The binder covers a patch of a HipA N-terminal domain-containing protein from Weeksellaceae, where a short, largely hydrophobic helical stretch lies among loops offering both nonpolar and hydrogen-bonding groups.

Target sequence: MLGLGRILAILRKEGSSVSVDEIIDASNSYELQPIVKSFNLFLKDLKVGVLSYSKESSIWHFEYSEEFKNNSNDYNLIIGFPDINKKYESDKLWPFFNIRIPGLKQPKVKEILIKENISPDDNVQLLERFGKRSISNPFELQVNI

Starting minibinder: NENEYPYSEDQLIEYIMYLYKELQDDDVDDDEMKKLFKALKPLSPETLRKIIKILEEMLKEKKEKEESQ

A model of the two together, with the target as the first chain:
Amino acid sequence: MLGLGRILAILRKEGSSVSVDEIIDASNSYELQPIVKSFNLFLKDLKVGVLSYSKESSIWHFEYSEEFKNNSNDYNLIIGFPDINKKYESDKLWPFFNIRIPGLKQPKVKEILIKENISPDDNVQLLERFGKRSISNPFELQVNI
Amino acid sequence: NENEYPYSEDQLIEYIMYLYKELQDDDVDDDEMKKLFKALKPLSPETLRKIIKILEEMLKEKKEKEESQ
Repeated sequence: MLGLGRILAILRKEGSSVSVDEIIDASNSYELQPIVKSFNLFLKDLKVGVLSYSKESSIWHFEYSEEFKNNSNDYNLIIGFPDINKKYESDKLWPFFNIRIPGLKQPKVKEILIKENISPDDNVQLLERFGKRSISNPFELQVNI
Repeated sequence: NENEYPYSEDQLIEYIMYLYKELQDDDVDDDEMKKLFKALKPLSPETLRKIIKILEEMLKEKKEKEESQ
């Protein structure tokens, strides 16, 4: 498996510049209720925002917390959520949260899914089980009961 | 979009890792992702954004190919 080598080869071939403004926050929404499962996003002791999922609509929601808004000059905003006051909606789990789920084809992960009766298609269960920490950022995601 | 807050380098790296994982259909292990993170860390933001564009294009092409089947 040489995915890194392939990425580097792609870099050597591409000499053109890339603009960050081509990263577009894609959200699709239906007007549906209620919110069924929620997660609090933390940076150390600071509550940054709330991620939630509505089973009836199959829509994810994210918004920054008031605590974060009051302190936002000290922090970068999260990729995919450039507007601190917006209530985001999507039918797909955003990359920032999705990356926290490990590769599902790993034998040790499959064993956990079977043993704990977790569906590989259920991102809520997957995020609940695996999503607390990320290897690439310091934000922690905790289930809100 | 003129008022977009700039992303940190770690956020760009994380998005690349997400795109890579998607391109592999979740067929990656934790050590591979860790190595990818470390390899991306020294790259400039300009280089990271170029990688993002390339990976997004590859993922778009992959999705279109799957829809035609």

All structures and binding effects here are computed, not measured. Each variant is made from the running best and compared with it, and substitutions carry forward only where stated. Substituted residues belong to the binder, and the partners they touch to the target.

## Variant 1

Loop residue Pro6 only grazes the target's Asn76. What follows from changing proline 6 to lysine?

Result: Binding is predicted to improve, and Lys6 joins the running best. The binder shifts, but lysine also just grazes Asn76, so the contacts leave the gain unexplained.

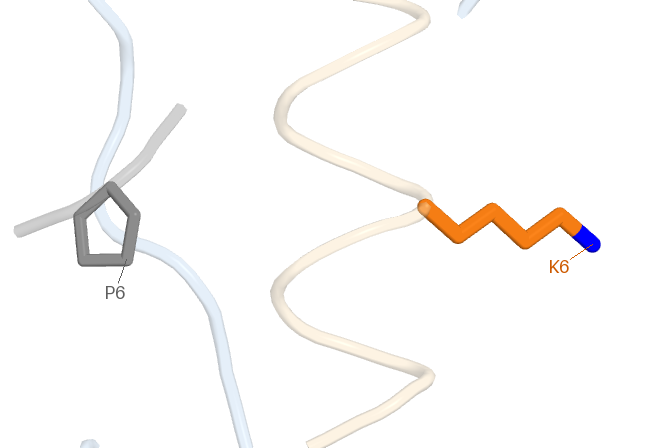
Proline 6 to lysine, with no target residue near enough to draw; close-ups show old side chains gray, new ones orange and target residues blue. These views use one predicted model apiece and draw its polar contacts as dashes; only those that persist from model to model count as bonds in the text.

## Variant 2

Tyr5 brushes Asn76, while Gln11, in the first helix, hydrogen-bonds to the target backbone at Leu77 and Ile79. How do tyrosine 5 to leucine and glutamine 11 to tyrosine fare together?

Result: The pair comes out far behind in the prediction. Leu5 finds no steady partner, and Tyr11 rests on Pro95 in a shifted pose. Losing the backbone bonds may matter, though neither substitution is isolated.

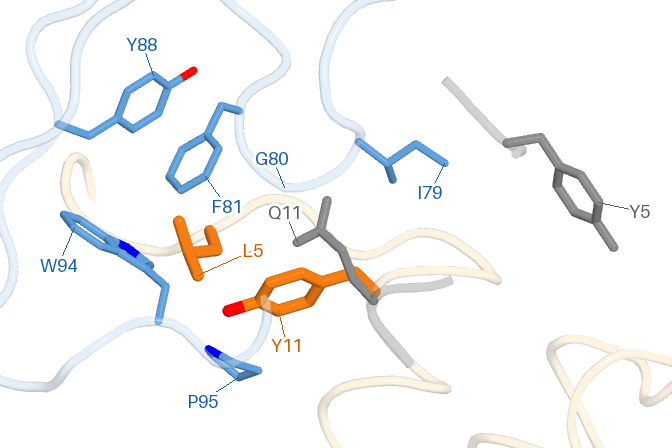
Glutamine 11 to tyrosine, made with tyrosine 5 to leucine, near target Ile79 and Pro95.

## Variant 3

Gln11 also lies against Ile79, and Tyr18 against Pro95, Asn98 and Ile99. What about glutamine 11 to aspartate with tyrosine 18 to tryptophan?

Result: Binding is predicted to be severely impaired, with no reliable placement of the binder. A charge beside nonpolar residues could be costly, but the pair cannot assign blame.

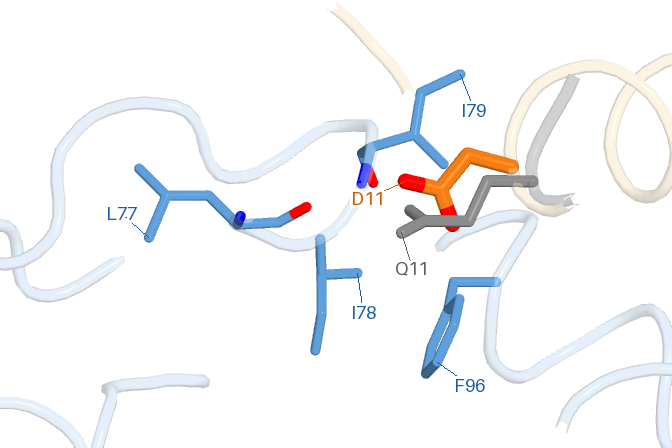
Glutamine 11 to aspartate, with target Leu77, Ile78, Ile79 and Phe96.

## Variant 4

Gln11 reaches the target backbone with its amide. What does glutamine 11 to asparagine, one carbon shorter, do?

Result: It is expected to reduce affinity. The pose moves and Asn11 only skims Ile79 and Gly80, suggesting that side-chain length matters.

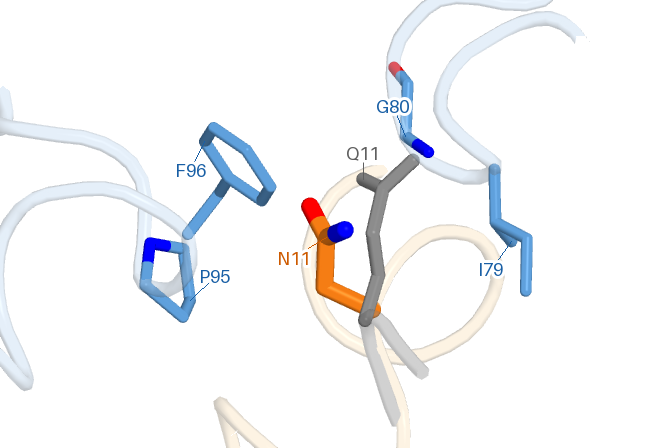
Glutamine 11 to asparagine, with target Ile79, Gly80, Pro95 and Phe96.

## Variant 5

Asp30, in the second helix, hydrogen-bonds to Gln106 through both backbone and side chain. What happens with aspartate 30 to serine?

Result: The variant comes out behind in the prediction. Only the backbone bond survives, so the carboxylate probably contributes.

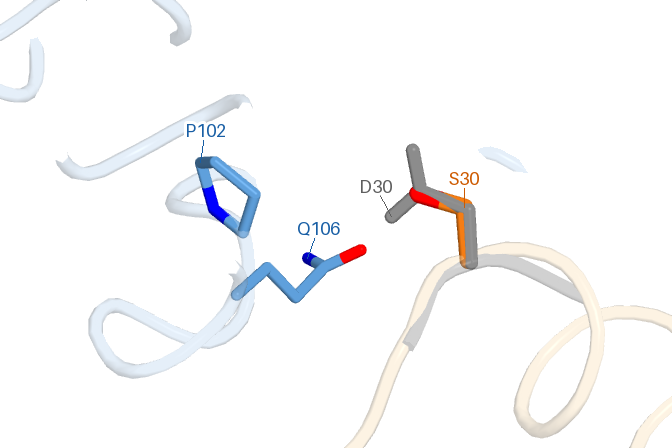
Aspartate 30 to serine, with target Pro102 and Gln106.

## Variant 6

Loop residue Asp26 lightly touches Gly103, Leu104 and Lys105. How does aspartate 26 to tyrosine compare?

Result: The substitution is predicted to impair binding. Tyr26 lies against Ile101 and Leu104 and hydrogen-bonds to Asn98 and the Leu104 backbone. Bonds from the binder's Gln11 to Leu77 and Asp25 to Lys105 disappear, perhaps outweighing the gains.

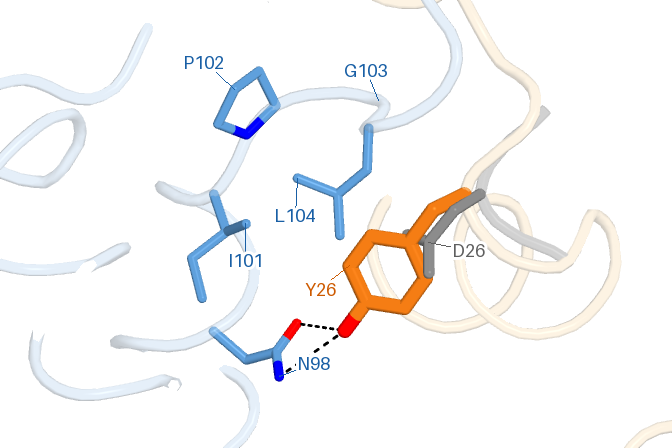
Aspartate 26 to tyrosine, with target Asn98, Ile101 and Leu104.

## Variant 7

Tyr15, in the first helix, sits against Ile79 and Pro95. What is the effect of tyrosine 15 to tryptophan?

Result: Affinity is expected to fall sharply, and no dependable pose emerges. The larger ring may not fit here.

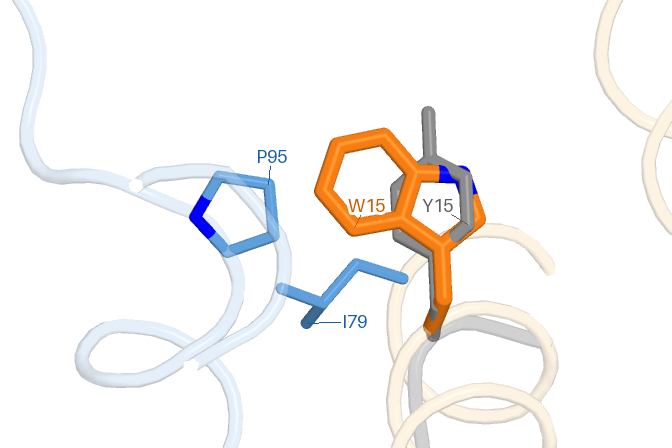
Tyrosine 15 to tryptophan, with target Ile79 and Pro95.

## Variant 8

The backbone of Asp25 bonds to Lys105, and Phe37, in the second helix, rests on Ser136. What comes of aspartate 25 to serine with phenylalanine 37 to tryptophan?

Result: Together they are predicted to impair binding. Ser25 keeps the bond and Trp37 touches Ile135 as well as Ser136, so the contacts offer no explanation.

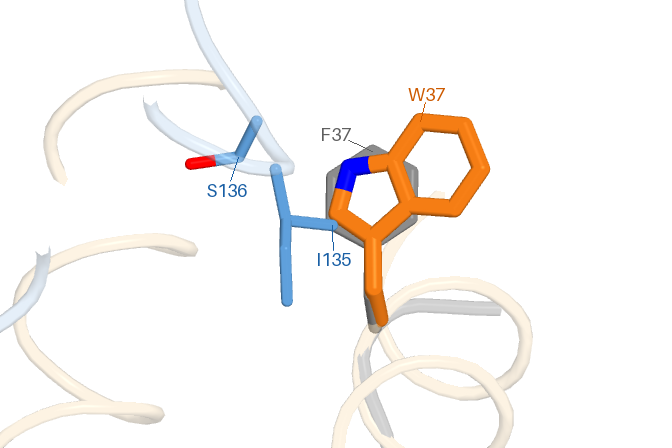
Phenylalanine 37 to tryptophan, with target Ile135 and Ser136.

## Variant 9

The Tyr18 ring covers Pro95, Asn98 and Ile99. How does the target respond to tyrosine 18 to arginine?

Result: The variant comes out far behind in the prediction, without a trustworthy pose. This largely nonpolar spot probably prefers a ring to a flexible, charged chain.

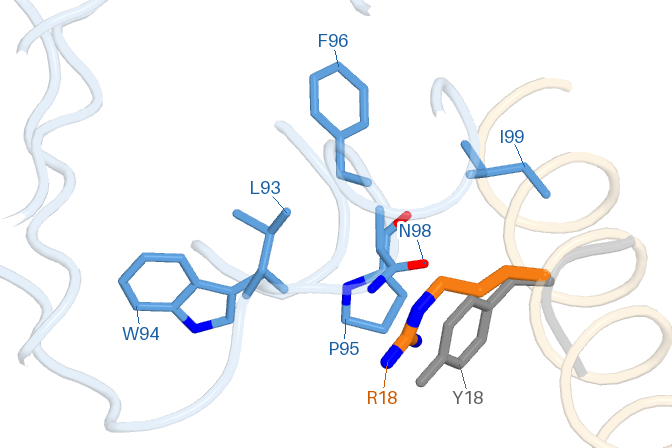
Tyrosine 18 to arginine, with target Pro95, Asn98 and Ile99.

## Variant 10

Glu14, in the first helix, hydrogen-bonds to Ser134, Ser136 and Asn137. What does glutamate 14 to threonine bring?

Result: It is expected to enhance affinity greatly, and Thr14 enters the running best. In a shifted pose, threonine still bonds to Ser136 and Asn137 and now meets Phe96. Its hydroxyl and methyl likely suit this mixed site without burying a charge.

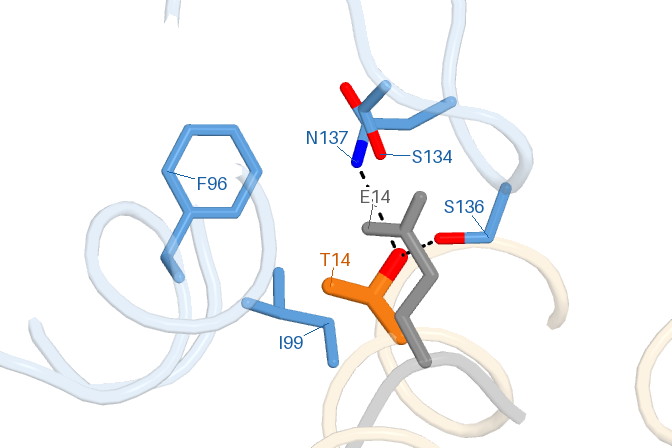
Glutamate 14 to threonine, with target Phe96, Ser134, Ser136 and Asn137.

## Variant 11

Phe37 now leans on Ile135 and Ser136. What happens with phenylalanine 37 to lysine?

Result: Binding is predicted to suffer badly, and the binder's position becomes uncertain. The ring may support both the interface and the binder's own fold.

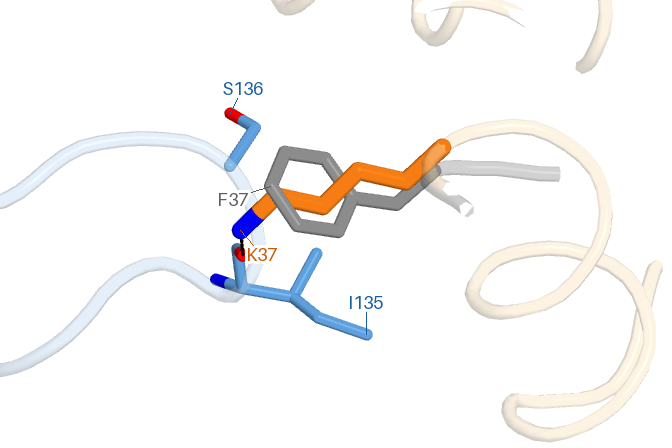
Phenylalanine 37 to lysine, with target Ile135 and Ser136.

## Variant 12

Gln11 now touches Ile78, Ile79 and Phe96 and bonds to the Ile79 backbone, while Phe37 meets Ile135 and Ser136. How does glutamine 11 to asparagine combine with phenylalanine 37 to lysine?

Result: The combination comes out far behind in the prediction. Asn11 bonds to the backbone of Leu77 and Ile79, and Lys37 to that of Ile135, but position 11 loses Ile78 and Phe96. The new bonds apparently cannot replace nonpolar packing.

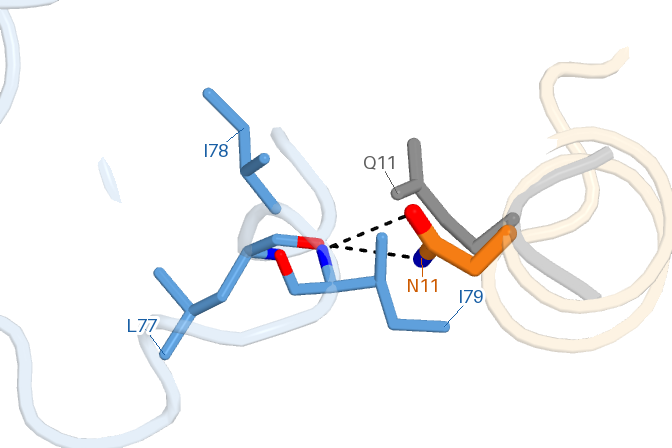
Glutamine 11 to asparagine, with target Leu77, Ile78 and Ile79.

## Variant 13

Glu2 has no lasting contact with the target. What does the charge reversal glutamate 2 to lysine do?

Result: It is expected to reduce affinity. Lys2 has no steady partner either, so contacts do not account for the drop.

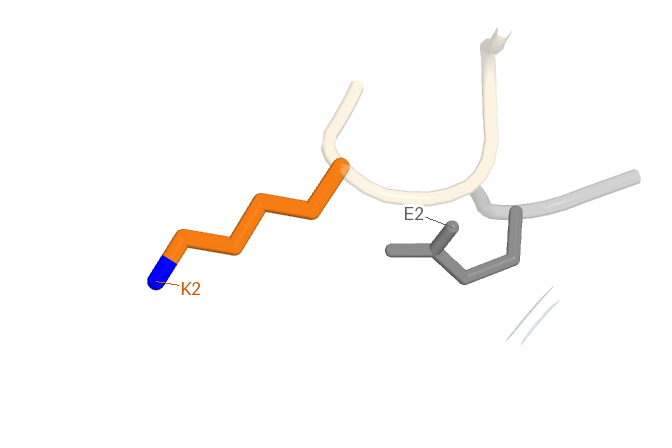
Glutamate 2 to lysine, with no target residue near enough to draw.

## Variant 14

Gln11 spans Ile78, Ile79 and Phe96. How does glutamine 11 to serine fare?

Result: It is predicted to impair binding strongly. Ser11 keeps both isoleucines and the Ile79 backbone bond but misses Phe96, again suggesting that reach matters.

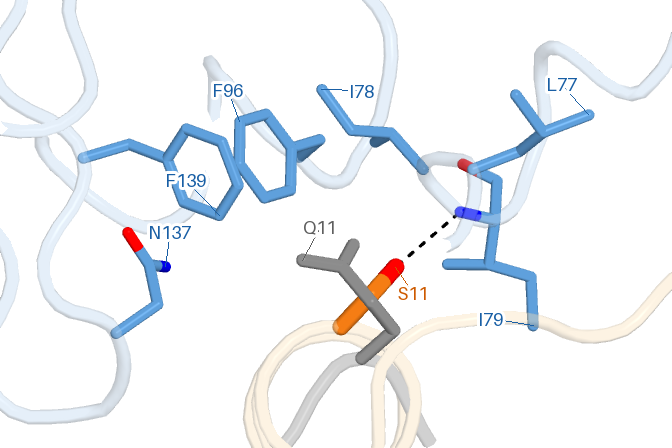
Glutamine 11 to serine, with target Ile78, Ile79 and Phe96.

## Variant 15

Tyr15 still lies on Ile79 and Pro95. What follows from tyrosine 15 to aspartate?

Result: A large loss of affinity is expected. Asp15 leaves Ile79 and scarcely reaches Pro95. Taken with the tryptophan result, this suggests a site suited to a tyrosine-sized ring.

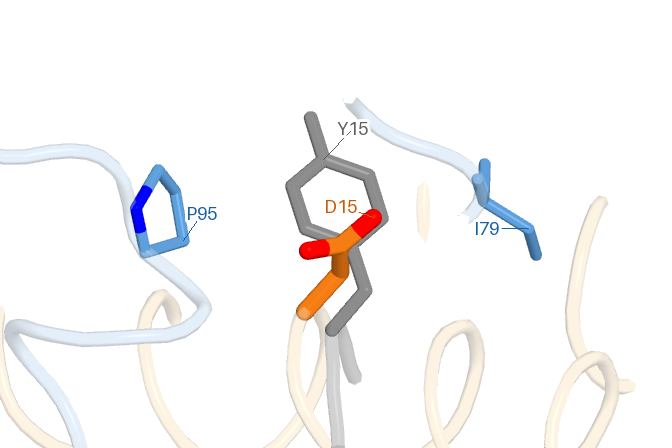
Tyrosine 15 to aspartate, with target Ile79 and Pro95.

## Variant 16

In the binder's loops, Tyr7 lies along Leu77, Ile78 and Ile79, and Val28 brushes Gly103 and Gln106. What about tyrosine 7 to phenylalanine with valine 28 to methionine?

Result: The prediction puts this pair far behind. Phe7 moves to Leu43, Tyr75, Asn76 and Phe139, while Met28 remains peripheral. The ring's relocation may be responsible, though neither substitution is tested alone.

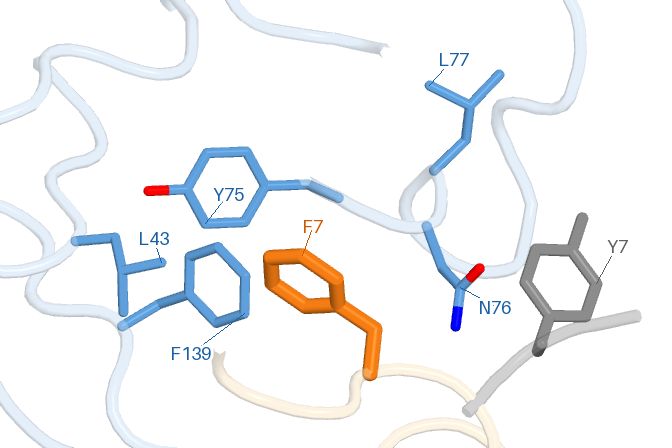
Tyrosine 7 to phenylalanine, with target Leu43, Tyr75, Asn76 and Phe139.

## Variant 17

Loop residue Glu4 has no steady partner, and Tyr18 covers Pro95, Asn98 and Ile99. How do glutamate 4 to tyrosine and tyrosine 18 to tryptophan do together?

Result: They are predicted to improve binding, and both join the running best. The pose shifts, Tyr4 settles on Ile79, and Trp18 keeps the old packing while hydrogen-bonding to Asn98. Either could supply the gain. Tryptophan evidently fits in this setting, which casts suspicion on Asp11 in variant 3.

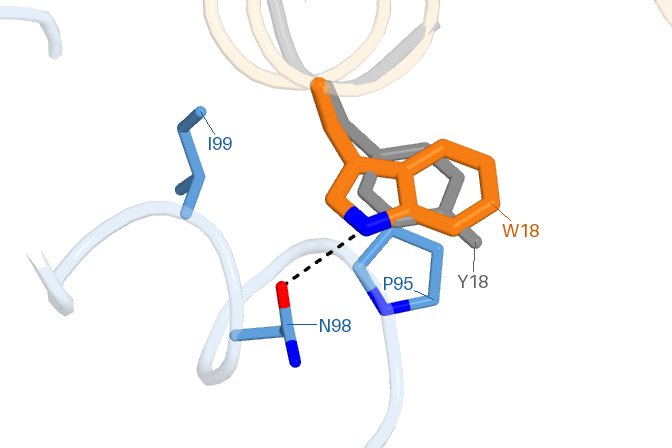
Tyrosine 18 to tryptophan, with target Pro95, Asn98 and Ile99.

## Variant 18

Asp25 now only grazes Lys105. What does aspartate 25 to serine do alone?

Result: Predicted affinity is essentially unchanged, and the running best stands. Ser25 is equally peripheral. This hints that Trp37 caused the drop in variant 8, although the background differs.

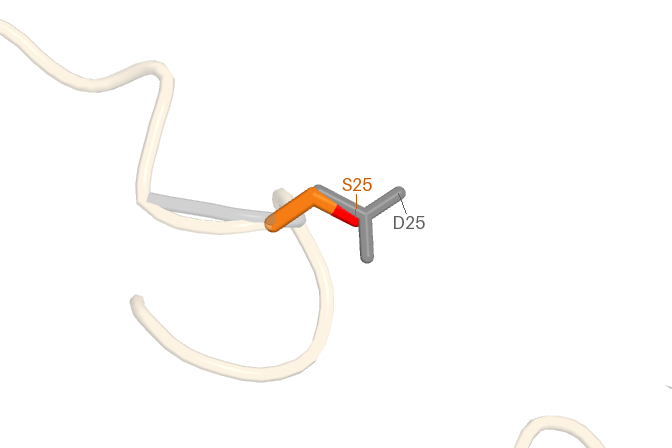
Aspartate 25 to serine, with no target residue near enough to draw.

## Variant 19

Ile54, in the third helix, brushes the target's Leu4. What is the effect of isoleucine 54 to leucine?

Result: The variant comes out level in the prediction and is not kept. The pose shifts and Leu54 has no steady partner, so the original touch probably matters little.

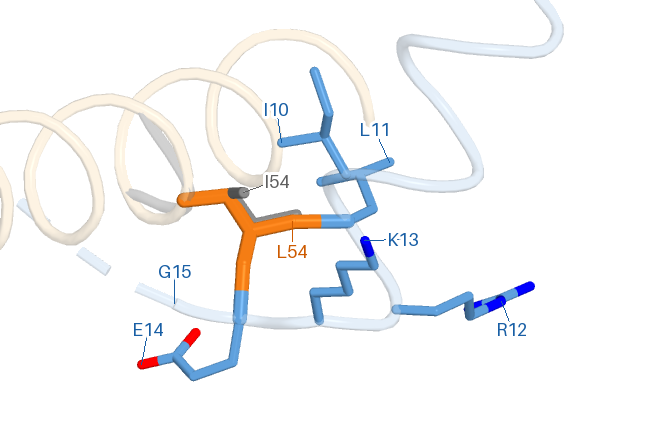
Isoleucine 54 to leucine, with target residues Ile10 through Gly15.

## What the predictions favor

The overall best is variant 17, carrying Tyr4, Lys6, Thr14 and Trp18. It comes out far ahead of the start in the prediction, with a confidently modelled interface.

Final sequence: NENYYKYSEDQLITYIMWLYKELQDDDVDDDEMKKLFKALKPLSPETLRKIIKILEEMLKEKKEKEESQ

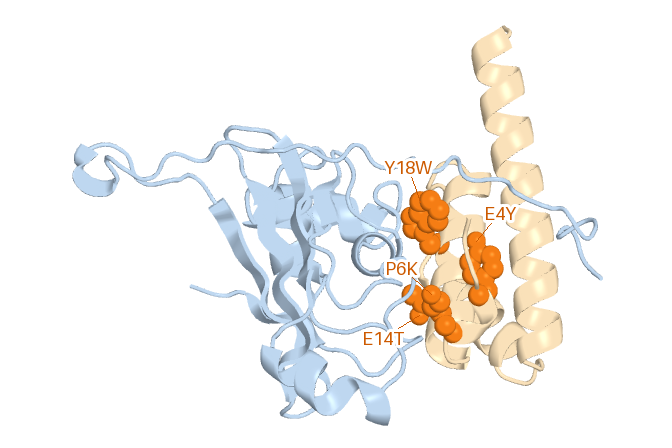
The final complex, with the target pale blue, the binder pale orange and side chains that differ from the start as orange spheres.

The predictions favor an interface carried by the binder's first helix. Position 11 suits glutamine, long enough to meet the target's Ile78 and Phe96 while bonding to the Ile79 backbone. Position 14 suits a small, neutral threonine between Phe96, Ser136 and Asn137. Position 15 favors tyrosine on Ile79 and Pro95, and position 18 an aromatic ring over Pro95, Asn98 and Ile99.

Around this core, the models favor the binder's Phe37 against Ile135 and Ser136, its Asp30 bonded to Gln106 and, less certainly, its Tyr4 and Tyr7 by Ile79. Binder positions 25 and 54 tolerate the substitutions tried alone. The predictions argue against shortening Gln11, placing charges at binder positions 15, 18 or 37, adding bulk at 15 or 26, and assuming that extra contacts mean tighter binding.